# Fitting a nanobody to a fibrinogen C-terminal domain

The starting design is a nanobody that rests all three CDRs and part of its framework against a vertebrate fibrinogen C-terminal domain-containing protein.

Target: MIDRPGETLAVVVALMKASTPQVFLRRQNGKLEFFRNWKSYTAGFGNMSDEFWLGLSNLQKITSLGHYELRVDLRDNGESAYAQYDKFTLAEPRTRYKVYLGAYSGTAGDSMSYHQGRPFSTYDNDNDIAVTNCALSYKGAFWYKNCHRVNLMGKYGDSSHSKGINWFHWKGHEHSIEFAEMKIRPANFNNLESRKK

Starting nanobody: QVQLQESGGGLVQPGGSLRLSCIASGRTFSLWIMGWFRQVPGKERTFVSGILWESGIAYYVNSVKGRFTISRDRAKNTVYLQMNSLKPEDTAVYYCAAVTSDTRRSYWGQGTQVTVSS

Predicted complex (target, then binder):
């Protein structure tokens, strides 16, 4: 049975429906190594039921098929906070997956907009604007600039300056957050349509 | 362009096991996602399980978590669904689906019947 071309988005959404909103990063126990190379961050790694990274290639494909929001949920020492961006897109692989974000809302503070428009970096593919290699220096991977205000792929439980799981405007650079999830979900596109008058 | 061929369905008692297989074949293609849906007569197809081809990251509907395991063999372009602790409510036609990476087109198999009955 051959599917019609227009059904591909519906099939992708259905095949991943159990994960809608789609979590693409989870940190919770430190059992999984996140200091990984470009190939790993492109393809994804880990286990969906525990810690994992979905993969830049998969994220870019999904966000190119529709309109998505970013949601980040953080928990630490019994406290919770969140950030939400009303647009989330990754650009094509040749741009090294530049991230584009919409307007911020939430309780965690807007740490993610610092990274607006940046390509993704790993220790073996340095695309930041710092003199040093941010991914190598801080043992992580992210849309680094010089270097970060968000470091959710940092070293679990590391209180060293900027090496842990950081969300600067919530807990600073010297506190590693115990739980983090990054998720995408379909935007409410109908609320953005102009009414014809 | 891409053909999907399912196998492994059948009749089994409650508590039993079955293993479904689906082979993707055709000229020059690359897989992005493969998975399984099921359909009971008179109802819509529903998601069962999916797997991202490169990473092996798997997804399951809640009703099958812990009982079903999806896996793939990239060398053979084959996805598997190991179904353990089968229940009468798992009775359905199981369809294999695939989405290609380059062309982003979806393909479906013809389905294989799974019947769980005492």
């Amino acid at each position: 049975m051959i599917d019609r071309p227009g059904e591909t988005l519906a099939v992708v959404v259905a095949l991943m429906k159990a994960s809608t909103p789609q979590v693409f990063l989870r940190r919770q126990n430190g059992k999984l190594e996140f200091f990984r190379n470009w190939k790993s961050y492109t393809a994804g790694f880990g286990n969906m039921s525990d810690e994992f990274w979905l993969g830049l290639s998969n994220l870019q494909k999904i966000t190119s098929l529709g309109h998505y929001e970013l949601r980040v949920d953080l928990r630490d020492n019994g406290e919770s906070a969140y950030a939400q961006y009303d647009k989330f897109t990754l650009a094509e692989p040749r741009t090294r997956y530049k991230v584009y974000l919409g307007a911020y809302s939430g309780t965690a503070g807007d740490s993610m907009s610092y990274h607006q428009g940046r390509p993704f970096s790993t220790y073996d593919n340095d695309n930041d604007i710092a003199v040093t290699n941010c991914a190598l220096s801080y043992k992580g991977a992210f849309w680094y600039k010089n270097c970060h205000r968000v470091n959710l792929m940092g070293k679990y439980g590391d209180s060293s300056h900027s090496k842990g799981i950081n969300w600067f405007h919530w807990k600073g650079h010297e506190h590693s957050i115990e739980f983090a999830e990054m998720k995408i979900r379909p935007a409410n596109f109908n609320n953005l349509e102009s009414r014809k008058k | 362009q891409v053909q999907l061929q399912e196998s492994g369905g059948g009749l089994v008692q409650p508590g039993g096991s079955l293993r479904l297989s689906c082979i993707a074949s055709g000229r020059t293609f690359s897989l992005w996602i493969m998975g399984w849906f099921r359909q009971v007569p008179g109802k819509e197809r529903t998601f069962v399980s999916g797997i991202l081809w490169e990473s092996g990251i798997a997804y399951y509907v809640n009703s099958v978590k812990g009982r079903f395991t999806i896996s793939r063999d990239r060398a053979k372009n084959t996805v598997y669904l190991q179904m353990n602790s089968l229940k009468p409510e798992d009775t359905a036609v199981y369809y294999c689906a695939a989405v290609t990476s380059d062309t982003r087109r979806s393909y479906w198999g013809q389905g294989t019947q799974v019947t769980v009955s005492s």

Numbering runs sequentially along each chain. The binder's I33, F37, F47 and V99 cover a helical target patch formed by V11, V12, A14, L15 and A18. Binder W32 and R104 reach the helix carrying target K61, while CDR2 meets the loop around target G44 and M48. All structures and outcomes here come from computation, with nothing measured in the laboratory. Each trial mutates the best design so far, called the incumbent, and is compared with it.

## CDR2 and the target's loops

Trial 1. What happens when the binder receives L52V, I57M and R104V?

Result: The variant is predicted to bind far worse. In the incumbent, L52 touches target N58, I57 touches target M48, and R104 hydrogen-bonds to target T8 and S64. The variant cannot be placed reliably on the target, so its contacts offer no explanation.

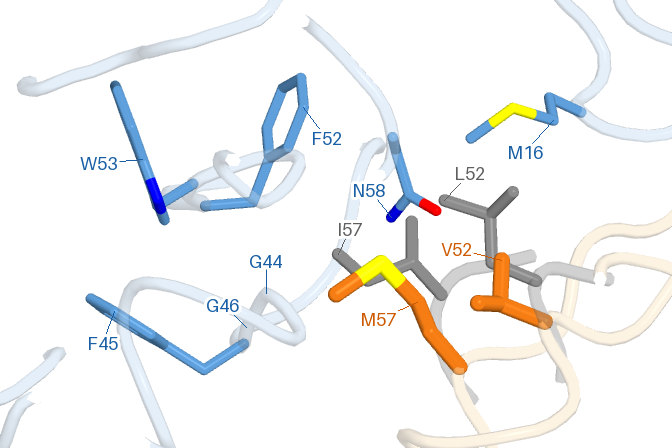
I57M and L52V near target M16, F45 and N58, with old side chains gray, new ones orange and target residues blue. Each close-up shows one of several predicted models, with close polar atoms joined by dashes; a bond that most other predictions lack is treated as absent in the text.

Trial 2. How does Y59N, in CDR2, fare?

Result: This is a better predicted binder and becomes the incumbent. Tyrosine lies against target M16, S19 and M48, whereas asparagine keeps M48 and hydrogen-bonds to the M16 backbone. Binder I57 also gains contact with target G44 and F45, suggesting that the smaller neighbor lets CDR2 settle against that loop.

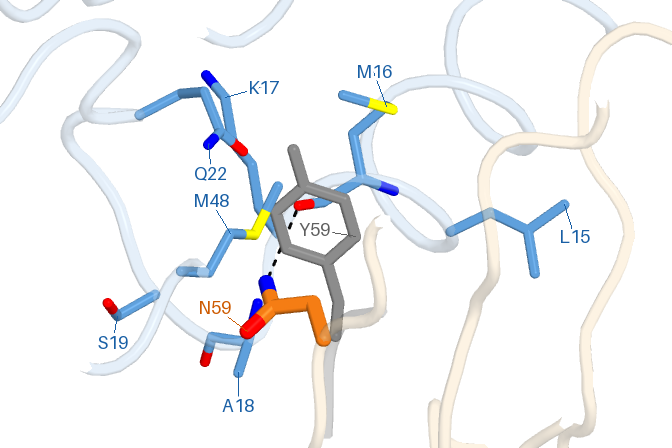
Y59N beside target M16, S19 and M48.

Trial 3. What do A58Y, N59K and S106K do together?

Result: They are expected to hurt and are dropped. Binder K59 keeps the backbone hydrogen bond but approaches target K17, where like charges may repel. In CDR3, K106 loses serine's hydrogen bonds to target D3. Binder Y58 only grazes target N47 and M48, probably offering little in return.

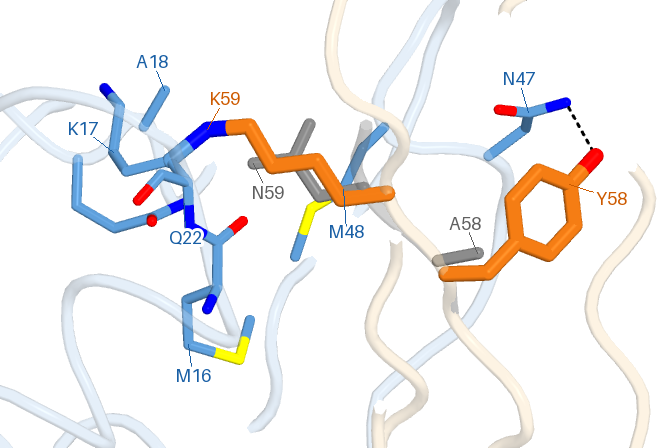
N59K and A58Y near target M16, K17, N47 and M48.

## Along the target's helices

Trial 4. What is the effect of R104L in CDR3?

Result: Predicted binding is about the same, so the incumbent stays. Leucine gives up the hydrogen bond to target S64, retains contact with target T8 and K61, and adds target L65. Nonpolar contact may offset the lost polar one.

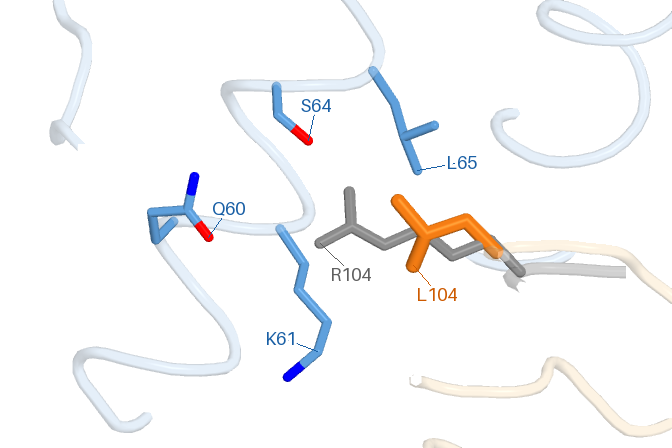
R104L beside target K61, S64 and L65.

Trial 5. How do I33V in CDR1 and G50A and L52W in CDR2 affect the design?

Result: The combination is a poorer predicted binder and is set aside. Binder I33 sits against target L15 and M16, but the shorter valine scarcely reaches L15. That loss may outweigh the contacts A50 gains with target L15 and W52 with target L54, although no mutation is isolated.

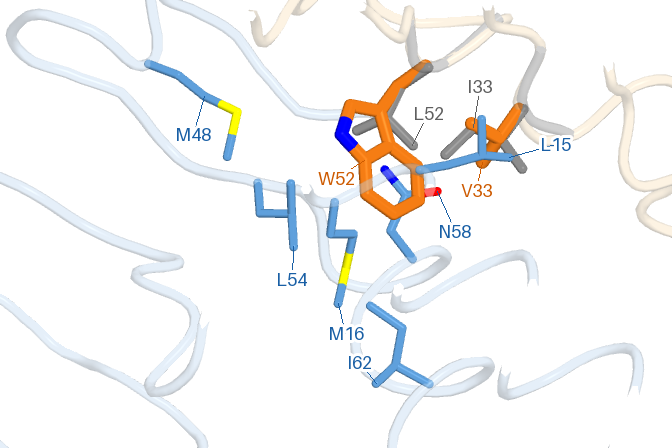
L52W and I33V near target L15, M16, L54 and N58.

Trial 6. What follows from W32L in CDR1?

Result: It is expected to hurt greatly, and W32 stays. Tryptophan spans target V12, K61, I62 and L65 and hydrogen-bonds to target N58. No dependable arrangement emerges with leucine, plausibly because it lacks both the broad ring and its hydrogen-bond donor.

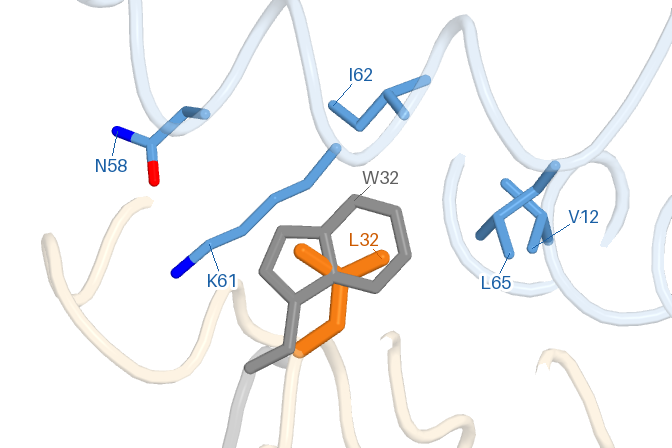
W32L among target V12, N58, K61, I62 and L65.

## The CDR2 and CDR3 flanks

Trial 7. How does the design respond to I57V?

Result: It is predicted to bind far worse, so isoleucine remains. I57 reaches target G44, F45, M48 and L54, of which valine keeps only M48. Binder S55 also loses target G44. Both side chains are hydrophobic and branched, so reach is the likely difference.

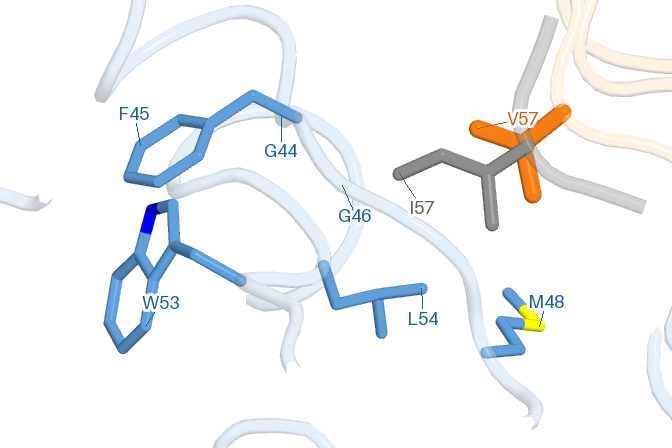
I57V beside target G44, F45, M48 and L54.

Trial 8. What comes of pairing G35R in CDR1 with R104H?

Result: The pair makes a poorer predicted binder and is not kept. H104 touches target L65 but loses target K61 and S64, while R35 merely brushes target A14 and L15. The nanobody shifts, separating its W32, I33 and F37 from target L65, M16 and A14, respectively. A bulky, charged replacement for glycine may drive this movement, but either mutation could contribute.

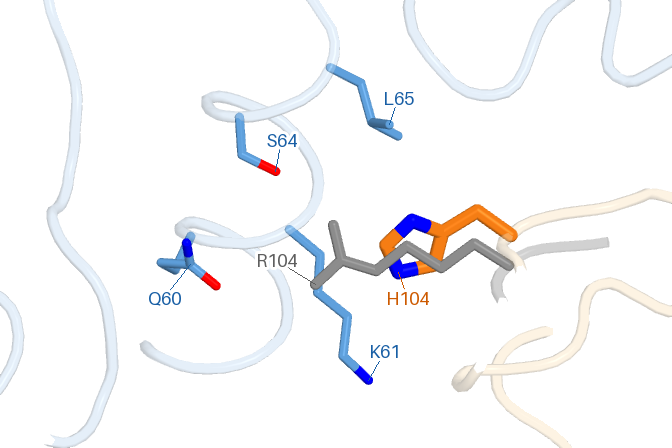
R104H near target K61, S64 and L65.

Trial 9. What about L52D in CDR2 with R105E in CDR3?

Result: They are expected to hurt badly, and the incumbent stands. Binder L52 rests on target M16 and N58, while R105 skims target I2, D3 and T8. The variant's position is uncertain. Burying aspartate or bringing glutamate near target D3 could each be costly.

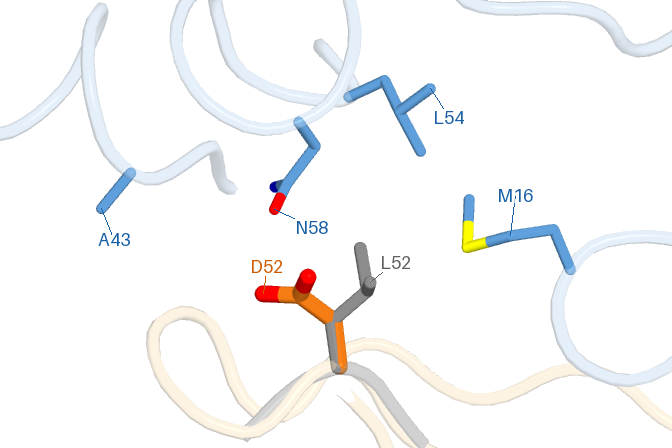
L52D with target M16, A43, L54 and N58.

Trial 10. How do the CDR2 mutations L52I and I57N perform?

Result: This variant is a far poorer predicted binder and is discarded. There is no trustworthy model of its complex. Isoleucine preserves the nonpolar character of binder position 52, so suspicion falls more on the short, polar N57, which replaces a hydrophobic partner of target F45, M48 and L54.

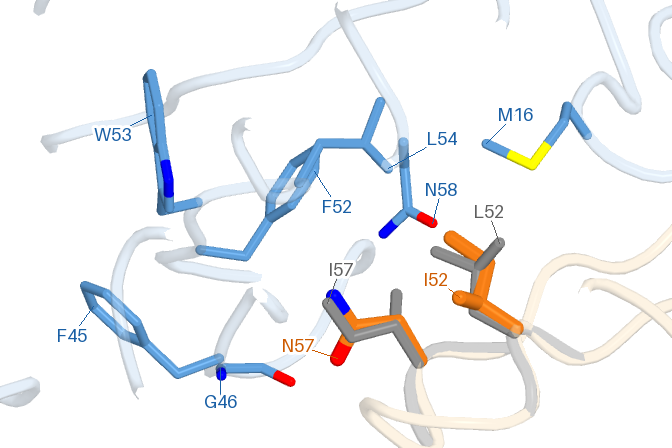
I57N and L52I with target M16, F45, L54 and N58.

Trial 11. What happens with L52D, I57V and R104Q?

Result: The design is predicted to bind far worse, leaving the incumbent unchanged. Its placement is too uncertain to show whether Q104 can replace arginine's hydrogen bond to target S64. I57V alone loses much of the target loop in trial 7 and could suffice to explain this outcome.

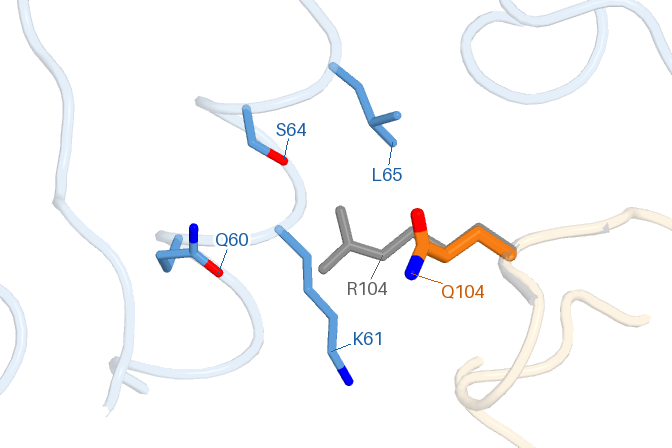
R104Q with target Q60, K61, S64 and L65.

Trial 12. What is the effect of I57M with S106E?

Result: The pair is expected to help, and both mutations enter the incumbent. Binder M57 keeps target G44, F45 and L54 and trades target M48 for G46 and F52. Its long, flexible side chain may follow the loop more closely. Binder E106 loses the hydrogen bonds to target D3 and sits near the like-charged target E7, so its contacts do not explain the gain. Neither mutation is tested alone.

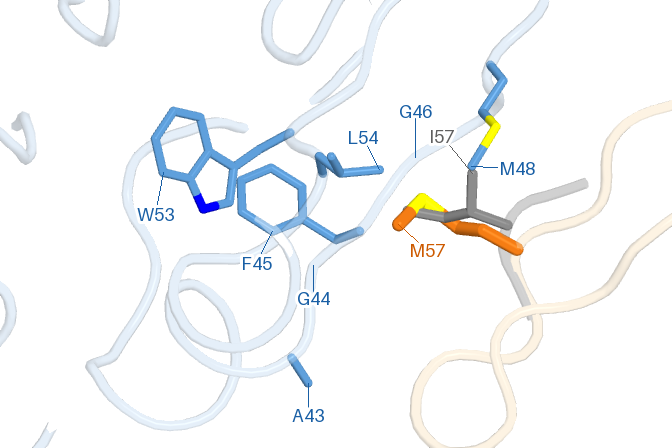
I57M beside target G44, F45, G46 and L54.

## Across the CDRs

Trial 13. What do I33L, N59Y and R104F do in combination?

Result: They give a better predicted binder, which becomes the incumbent. The restored Y59 exchanges the hydrogen bond to target M16 for one to target Q22 and lies against target L15, S19 and M48. L33 keeps target L15 while moving from target V12 and M16 to V11. F104 retains target K61 and L65 without the S64 hydrogen bond.

Elsewhere, binder E106 gains target V11, while L52 loses its close contact with target N58 and M57 loses target G46. Credit cannot be divided, but comparison with trial 2 suggests that the preference at position 59 may depend on its surroundings.

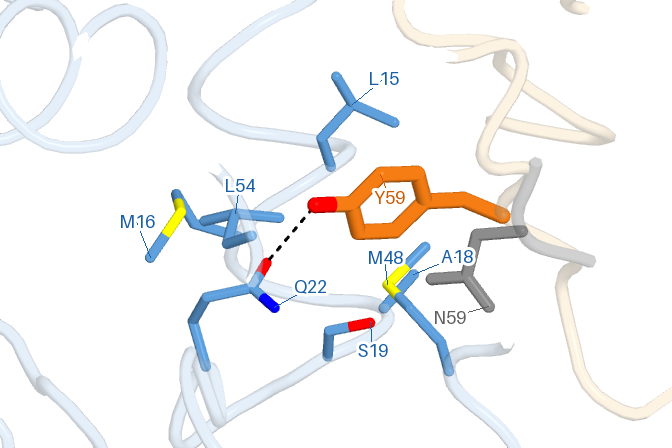
N59Y near target L15, S19, Q22 and M48.

Trial 14. How do W32I and M57I fare together?

Result: They are predicted to make binding far worse, and neither is kept. The variant has no reliable placement. Because earlier incumbents accommodate I57, the likelier cause is removing tryptophan from target V12, N58, K61, I62 and L65, consistent with trial 6.

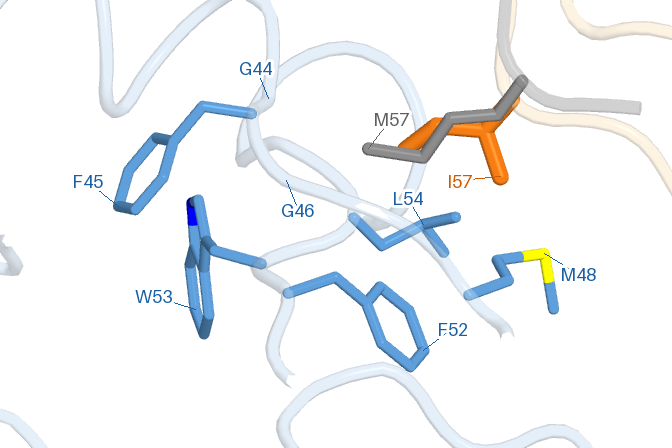
M57I beside target G44, F45, M48, F52 and L54.

Trial 15. What does L52I do alone?

Result: Predicted binding is essentially unchanged, and L52 stays. Leucine now only grazes target L54 and N58. Isoleucine meets N58 more firmly, but binder W108 loses target V11, and these changes may cancel.

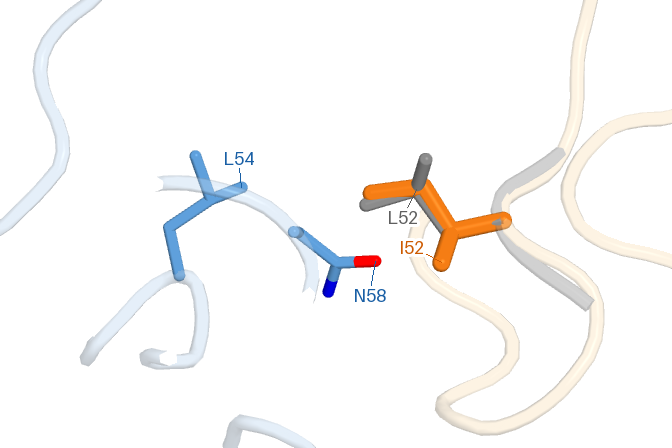
L52I near target L54 and N58.

## What this target wants

The best design comes from trial 13 and is a far better predicted binder than the start, with a confidently modelled interface. It carries I33L, I57M, R104F and S106E, with position 59 back at tyrosine.

Final nanobody: QVQLQESGGGLVQPGGSLRLSCIASGRTFSLWLMGWFRQVPGKERTFVSGILWESGMAYYVNSVKGRFTISRDRAKNTVYLQMNSLKPEDTAVYYCAAVTSDTFREYWGQGTQVTVSS

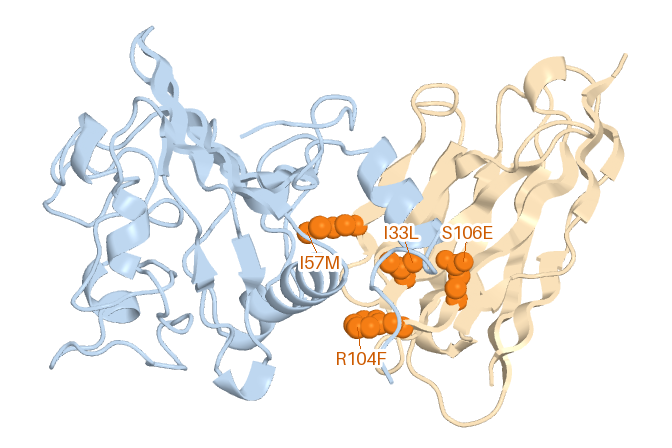
The final complex, with the target pale blue, the binder pale orange and side chains that differ from the start as orange spheres.

The predictions favor a largely hydrophobic binder surface with well-placed hydrogen bonds. Single mutations make the clearest case for tryptophan at binder position 32, against the target's helices, and a nonpolar side chain longer than valine at 57, against the loop around target F45. Isoleucine serves there, and the best design uses methionine.

Binder L33, F37, F47, V99 and W108 cover the nonpolar patch around target V11 and L15, while E106 ends up hydrogen-bonded to the backbone of target A10 and V11. Binder position 59 suits a neutral hydrogen-bonding residue, asparagine or tyrosine depending on context. Position 104 accommodates arginine, leucine or phenylalanine, and 52 accepts leucine or isoleucine.

Above all, the predictions argue against replacing binder W32 with a smaller aliphatic residue or shortening position 57. On weaker evidence from combined mutations, they also disfavor valine at binder position 33, arginine at 35, aspartate at 52, and lysine at 59 beside target K17.